Client: My minibinder has 75 residues and covers one surface of phosphoglycerate mutase from Pseudomonas. What does that surface look like? Here are the two starting sequences.
Target: MPIRLSFICHARTEAQRLGRFALDEPADPKGLLQAQEMAAALKKPVRILCAPETRTLQTAQALGEDIEIVPALEDYDVGDWRGLRLCDLQESIPQVLADWTSDPGSAPHGGESVEALCLRVGAWLDEFREEGHFAVVTHPFVIRAAIVHALAASTASFNLIDVEPLARVELRFNERWRLRV
Starting binder: RRALRGEIRGMTLQELYKHFFERFDEILELLDSGRAEEISEELIEELFDFAAAIRSSPVFSVFREHFRDLIRRLR

Predicted starting complex, target first:
């Protein structure tokens, strides 16, 4: 049963520009224009799976019209750190921030651990049974989790993966998930 | 010129991050206000010197995307 998932990171947001954790916020208009240009260059896919946030929905709408909302693709839950700048956290709680980056099982912000995120995304990937080619519009941390799962990598690898706005990552399923670069 | 690099060797990681973020924010503000021509070569060099000093820190891995975004705008 061949499945092809083209993961697409949402268009750039103010949070990414300012170096803060996301709020419920729109994507940047210039970023959405770039997403429309990407869609014009692509003849497929016509089916889009989309995380529920405003920034992912706007990006998906720039790519096409056949959109299904998938709650399992929602952003990493940063709890009390929502909207906070990394510079402020590094100044006020530097050891807590360092511990978080080094321990995938930790959740000092009260949200999800990286391990929990990887389990949520991995479970969705392993339960996905629809043959064909889908665009999957989601978030940098979700795409990192998908890569970690597909490679059967240690969750310690999570922070070694950089995902830029509108980055495309392809996973293909044939008996197992494979990363195609 | 090289006096800054000597000072960097004496700084704690928290001091290095503070100096890095100060330069990051100054450059960001100038770019956002359309005043890119006011960004001195010295300011850019200082940003990179502090970035190099913190680059191997685990916390920098979370900030790297934001740093790259700023660098793309300087081009």
């Amino acid at each position: 049963m061949p499945i092809r998932l083209s993961f697409i990171c949402h268009a750039r947001t103010e949070a990414q520009r300012l170096g803060r954790f996301a709020l419920d916020e729109p994507a940047d208009p210039k970023g959405l224009l770039q997403a429309q240009e990407m869609a014009a260059a692509l003849k497929k896919p016509v089916r889009i799976l989309c995380a529920p946030e405003t920034r992912t929905l706007q990006t998906a709408q720039a790519l096409g019209e056949d959109i299904e909302i998938v709650p399992a693709l929602e952003d990493y839950d940063v709890g009390d750190w929502r909207g906070l700048r990394l510079c402020d956290l590094q100044e006020s709680i530097p050891q807590v921030l360092a511990d978080w980056t080094s321990d995938p099982g930790s959740a000092p912000h009260g949200g999800e651990s990286v391990e929990a995120l990887c389990l949520r995304v991995g479970a969705w990937l392993d339960e996905f049974r629809e043959e064909g080619h889908f665009a999957v519009v989601t978030h940098p941390f979700v795409i990192r989790a998908a890569i970690v799962h597909a490679l059967a990598a240690s969750t310690a690898s999570f922070n070694l993966i950089d995902v830029e706005p509108l980055a495309r990552v392809e996973l293909r399923f044939n008996e197992r998930w494979r990363l195609r670069v | 010129r090289r006096a800054l690099r000597g000072e960097i060797r004496g700084m704690t990681l928290q001091e290095l991050y503070k100096h890095f973020f100060e330069r990051f924010d100054e450059i960001l503000e100038l770019l956002d206000s359309g005043r890119a021509e006011e960004i001195s070569e010295e300011l850019i060099e200082e940003l990179f010197d502090f970035a190099a000093a913190i680059r191997s820190s685990p916390v920098f891995s979370v900030f790297r995307e934001h740093f790259r975004d700023l660098i793309r705008r300087l081009r």

Consultant: It has a greasy centre and a charged rim. The target's L86, C87, L97, W100 and T101 form most of the centre, with Q90 beside them. Around it lie basic R12, R17 and R85 and acidic D162 and E164. The binder covers this with helix 2 and helix 4. From helix 2, Y17 and F21 rest on Q90, while D25 and D32 pair with R85 and R17. From helix 4, V59, V62 and F63 face the greasy centre, while R64, R68 and D69 meet charges on the rim. All structures and binding effects discussed here are calculated, and none has been measured.

Client: Take V62E/F63Q, in the middle of helix 4. What happens?

Consultant: This design is predicted to diminish binding by a large margin, so the parent sequence stays as it is. V62 lies against the target's L86, W100 and T101, and F63 against L86. The model finds no reliable placement for E62 or Q63. A likely reason is that a charged and a polar side chain suit this greasy surface poorly, though the pair doesn't show which one matters more.

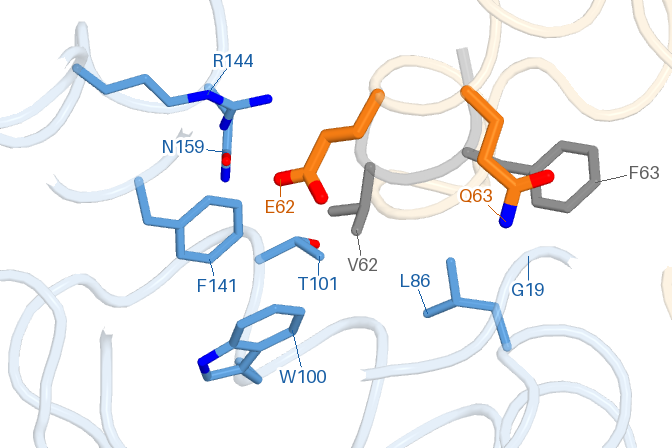
Binder replacements V62E/F63Q laid onto the earlier pose, with old side chains gray, new ones orange and target residues, including L86, W100 and T101, blue. Dashes in these pictures mark polar contacts in a single prediction; the text goes by what most predictions agree on, which may be fewer bonds.

Client: Further along helix 4, what about H66T?

Consultant: By the score it is far superior, and it becomes the new parent sequence. H66 hydrogen-bonds to the backbone of the target's Q16 and touches Q16 and G19. T66 keeps that hydrogen bond and the contact with G19. Perhaps the smaller side chain simply fits better here, since the key polar contact survives the change.

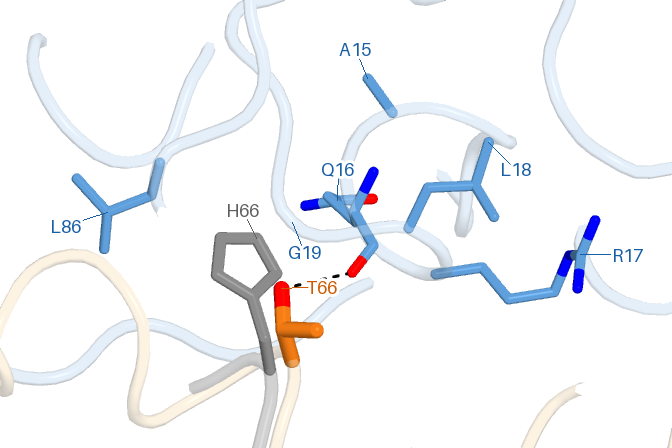
Binder replacement H66T beside target residues Q16 and G19.

Client: Now D49A/V59Y, with one replacement on helix 3 and one on helix 4?

Consultant: The predicted effect is strongly negative, and the parent sequence is kept. D49 has no steady contact with the target, before or after. V59 touches L97 and A98, whereas Y59 reaches L86, Q90, L97, W100 and T101 and hydrogen-bonds to the backbone of L86. The contacts improve on paper, so they don't explain the drop.

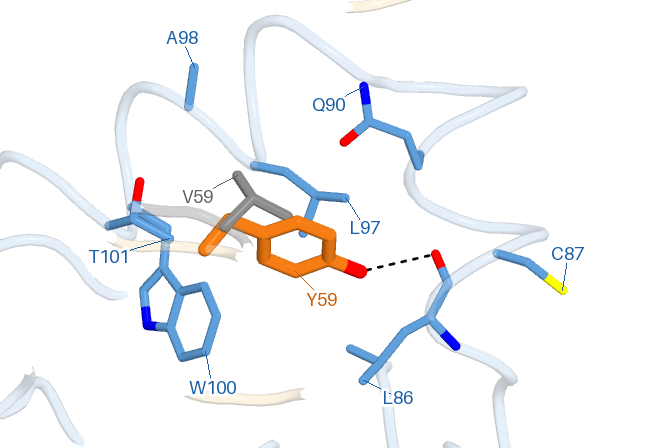
Binder replacement V59Y near target residues L86, Q90, L97 and W100.

Client: Does V59Y fare differently alone?

Consultant: It is still less likely to bind, by the model, but the drop is plain rather than large. The parent sequence stands. Y59 makes the same broad set of contacts as in the previous design, so the contacts again leave the result unexplained. The bigger loss with D49A suggests that this replacement adds harm of its own, even away from the target.

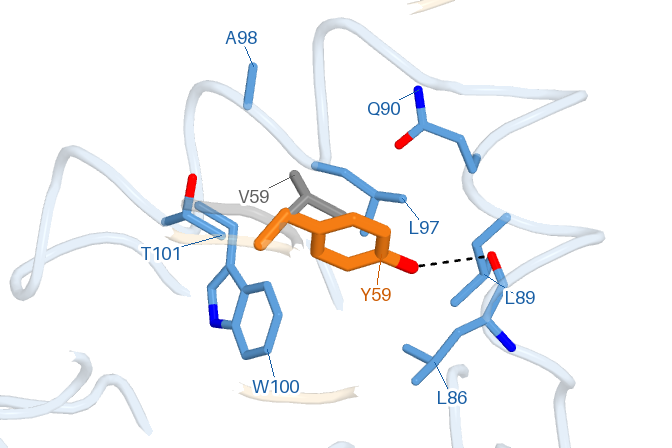
Binder replacement V59Y alone, with target residues L86, Q90, L97, W100 and T101.

Client: What about P58Q, at the start of helix 4?

Consultant: It is predicted to weaken binding greatly, so P58 remains. P58 makes only slight contact with the target's T101, and the model can't place Q58 with confidence. So little contact is lost that it hardly accounts for the size of the fall. Proline's rigidity may matter to the binder's own shape here.

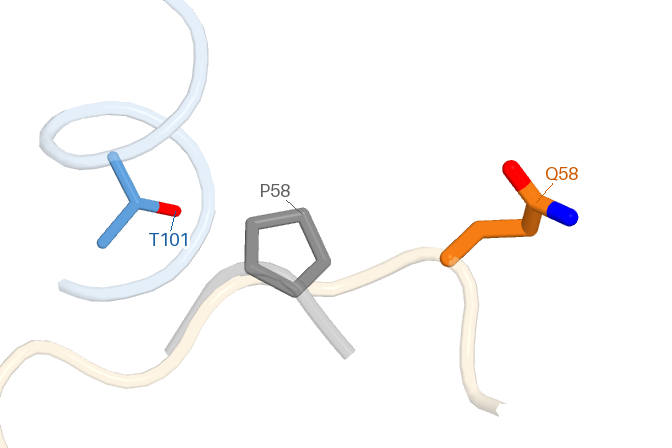
Binder replacement P58Q laid onto the earlier pose, near target residue T101.

Client: And V62L, back in the greasy centre?

Consultant: The score barely moves, and the parent sequence is unchanged. V62 touches L86 and W100; L62 touches both and adds T101, while R72 loses its salt bridge with E164. Both side chains are greasy, which probably explains why the surface accepts either.

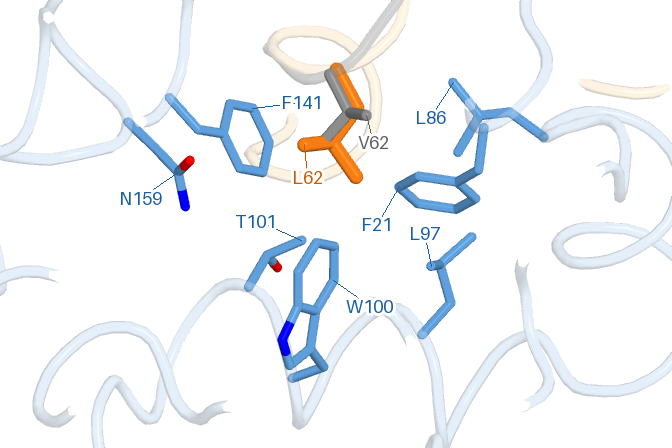
Binder replacement V62L among target residues L86, W100 and T101.

Client: Suppose V59Y is joined by E22Q on helix 2?

Consultant: That design is far inferior by the score and is not carried forward. Position 22 has no steady target contact with either side chain. Y59 again gains L86 and T101, but Q14 loses its hydrogen bond to the backbone of E91, and R72 its salt bridge with E164. Those lost polar contacts may contribute, though the two replacements can't be separated fully here.

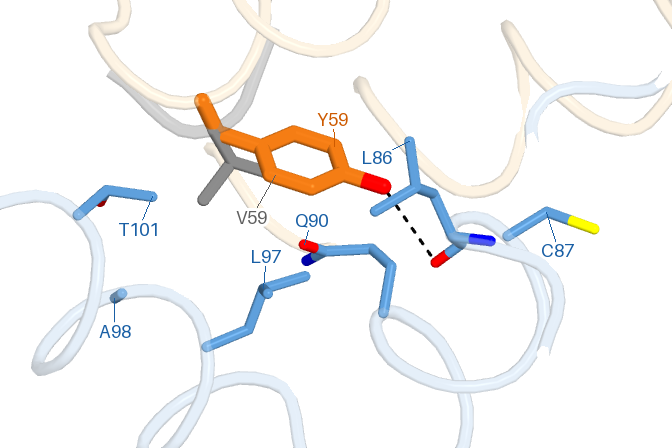
Binder replacement V59Y, from the design E22Q/V59Y, near target residues L86, L97 and T101.

Client: Next is D25Y/V62L, pairing helix 2 with helix 4.

Consultant: This design is more likely to bind, by the model, and it becomes the parent sequence. D25 forms a salt bridge with the target's R85. Y25 gives that up, rests on C87 and hydrogen-bonds to the backbone of L18. L62 touches L86, W100 and T101. Because V62L alone changes almost nothing, D25Y probably matters most, perhaps because an aromatic ring suits C87, but the two may also work together.

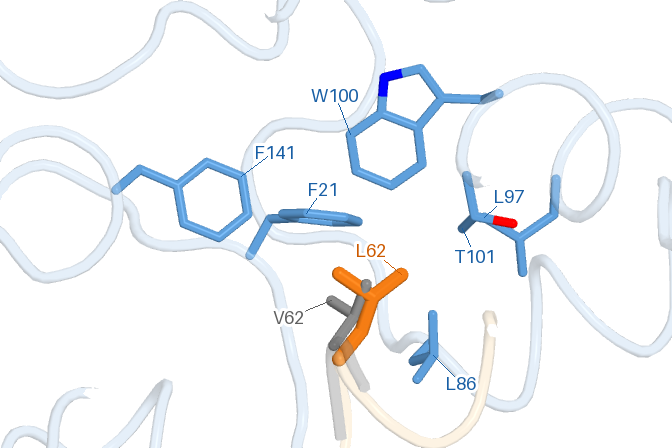
Binder replacement V62L, from the design D25Y/V62L, near target residues L86, W100 and T101.

Client: What if four positions change together: Y17F/Y25S/P58L/V59I?

Consultant: The design is predicted to diminish binding severely, and the parent sequence holds. The binder shifts on the target. F17 leaves Q90 for A98 and T101, and S25 keeps only a faint contact with C87. L58 gains several contacts, including W100 and F141, while I59 swaps L86 for W100. D32 also loses its salt bridge with R17. With so much moving at once, no single replacement can be blamed.

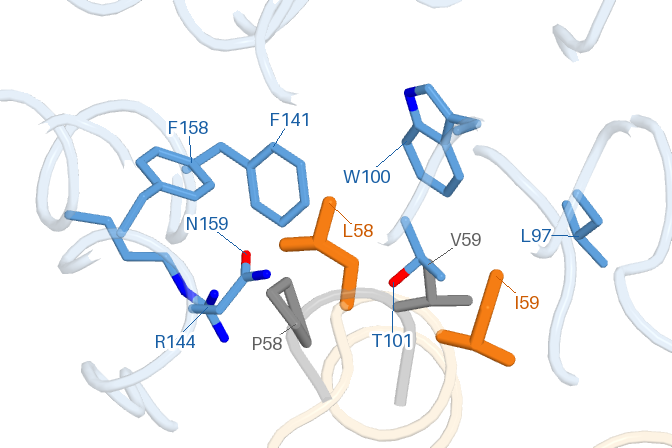
Binder replacements P58L and V59I, with the old binder laid onto the new pose, near target residues L97, W100, T101 and F141.

Client: And Y25D/L47F/L62V/T66H, which includes three returns to starting residues?

Consultant: The predicted effect is negative, and large, so the parent sequence stays. D25 regains its salt bridge with R85 but loses C87 and the backbone of L18. H66 touches Q16 without T66's hydrogen bond, and V62 lets go of L86. L47F, on helix 3, has no steady target contact. The lost contacts fit the result, though their shares are unknown.

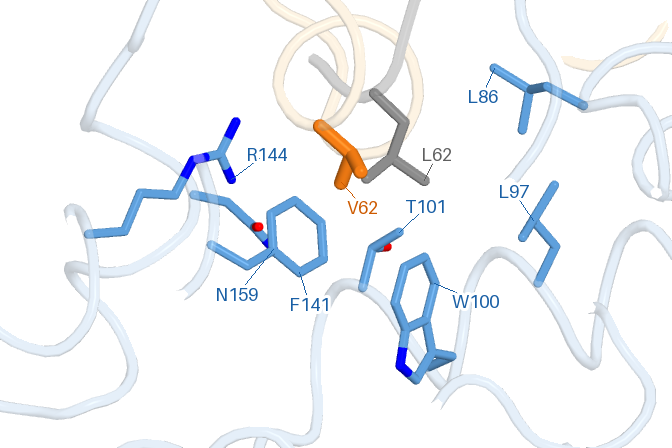
Binder replacement L62V near target residues L86, W100, T101 and N159.

Client: Now R1G/I54L/S57D/V59Y?

Consultant: It is superior by the score, and it becomes the parent sequence. R1, I54 and S57 lie in a loop, helix 3 and another loop, and none has a steady target contact before or after. V59 touches L86 and L97; Y59 adds Q90, W100, T101 and a hydrogen bond to the backbone of L86. That broader contact may help, but V59Y alone did worse in an earlier parent sequence. The changed surroundings or the other three replacements may therefore matter.

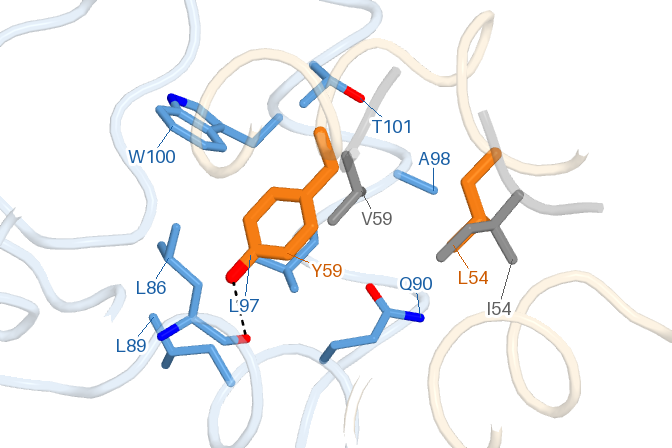
Binder replacements V59Y and I54L, with target residues L86, Q90, L97, W100 and T101.

Client: Could Q14R/D32S/Y59W/D69L extend that?

Consultant: It is far less likely to bind, by the model, so the parent sequence remains. On helix 2, R14 gains a salt bridge with E91, while S32 trades D32's salt bridge with R17 for a hydrogen bond. On helix 4, W59 touches more residues but loses the hydrogen bond to L86, and L69 loses the salt bridge with R12. Removing two acids that face basic residues is a plausible cause, though not an isolated one.

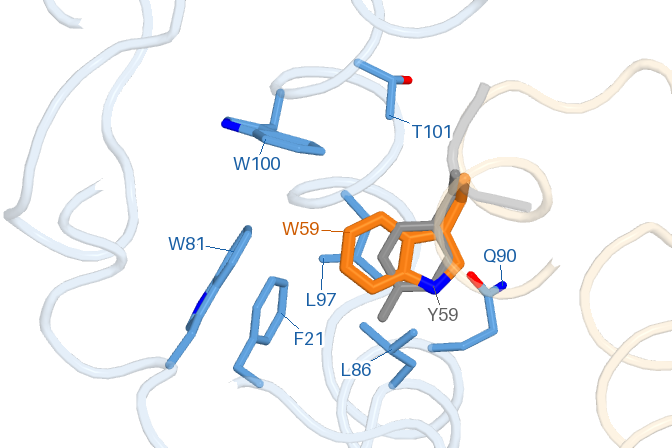
Binder replacement Y59W near target residues W81, L86, L97 and W100.

Client: How about L62K/R64I on helix 4?

Consultant: This design is predicted to weaken binding by a wide margin, and it is dropped. L62 rests on W100 and F141, and R64 pairs with acidic D162. The model places neither K62 nor I64 with confidence. The pair puts a charge where the target is greasy and a greasy side chain where it is charged, which probably explains the fall.

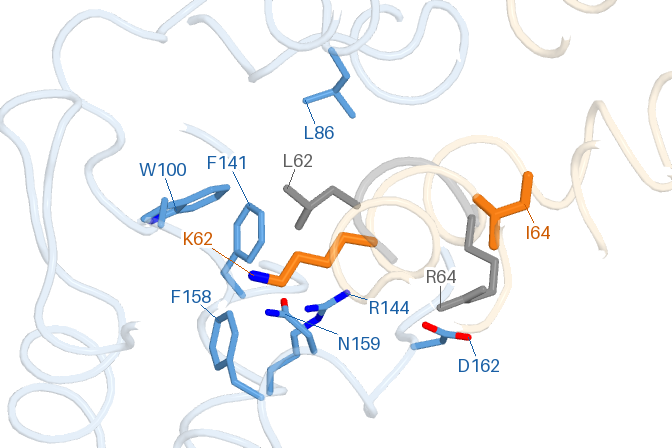
Binder replacements L62K/R64I laid onto the earlier pose, near target residues W100, F141 and D162.

Client: And P58G/Y59V, side by side?

Consultant: By the score it is plainly inferior, and the parent sequence holds. P58 touches T101 and N159, and G58 barely reaches T101. V59 keeps L86 and L97 but loses Q90, W100, T101 and the hydrogen bond to the backbone of L86. The smaller side chains probably cover too little, with the blame shared between them.

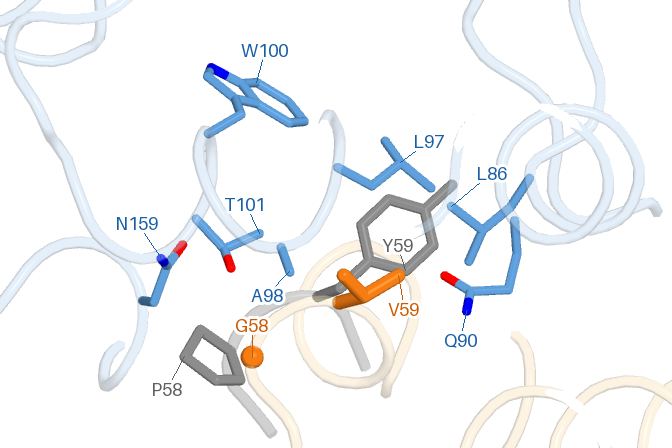
Binder replacements P58G/Y59V near target residues L86, Q90, W100, T101 and N159.

Client: What does Y25D/Y59V/T66H/F67N do?

Consultant: It is predicted to diminish binding by a large margin, so nothing carries over. D25 regains R85 but loses C87 and L18, and V59 gives up the wider reach of Y59. H66 hydrogen-bonds to Q16 but no longer touches G19. N67 gains hydrogen bonds to R12 and the backbone of Q16, where F67 has no steady contact. The new polar contacts evidently don't make up for the rest.

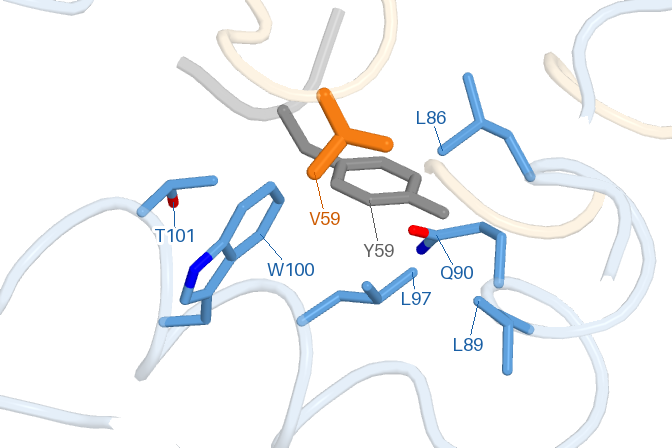
Binder replacement Y59V near target residues L86, Q90, L97, W100 and T101.

Client: And Y17F alone, on helix 2?

Consultant: The prediction is essentially level, so the parent sequence is retained. Y17 and F17 both rest on the target's Q90. The hydroxyl has no listed contact of its own, so its loss probably costs little.

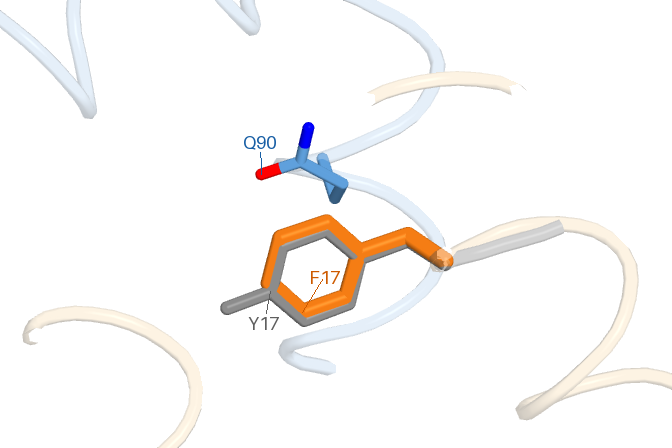
Binder replacement Y17F beside target residue Q90.

Client: Which sequence is best overall?

Consultant: The design with R1G/I54L/S57D/V59Y, which also carries H66T and D25Y/V62L. It is far superior to the starting binder by the score.
Best design: GRALRGEIRGMTLQELYKHFFERFYEILELLDSGRAEEISEELIEELFDFAAALRSDPYFSLFRETFRDLIRRLR

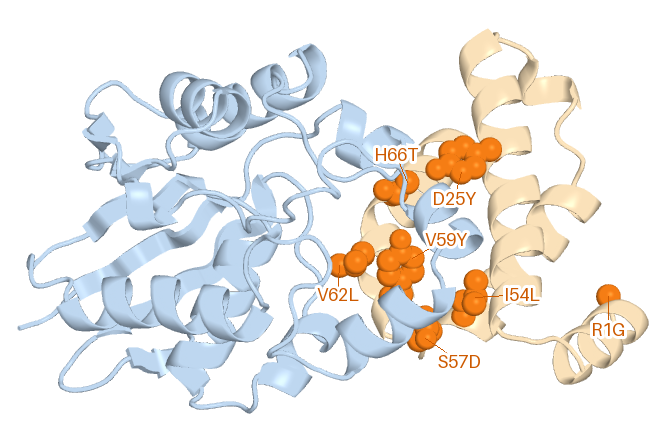
The whole final complex, with the target pale blue, the binder pale orange and side chains that differ from the start shown as orange spheres.

Client: So what does this target want from a binder?

Consultant: The predictions favor a greasy strip on helix 4 flanked by matched charges. At 62, V and L are about equal against L86 and W100, while both designs that put a charge there fall far. At 66, a small polar T facing Q16 and G19 has the clearest support, because H66T is tested alone. At 58, P is favored: Q alone does much worse, and the designs with L or G also drop.

Position 59 depends on context. Y belongs to the best design, and both designs that return it to V do worse, yet V59Y lowers the score in the earlier parent sequence. On helix 2, an aromatic at 17 suits Q90, whether Y or F. Y25 also looks favorable against C87 and L18, though it is never tested alone.

At the rim, the predictions favor keeping R64 and R68 towards D162, D32 towards R17 and D69 towards R12, although no design isolates any of these. What to avoid is a charge facing the greasy centre, a greasy side chain facing the charged rim, and the assumption that more contacts mean stronger predicted binding. Several designs here gain contacts and still score worse.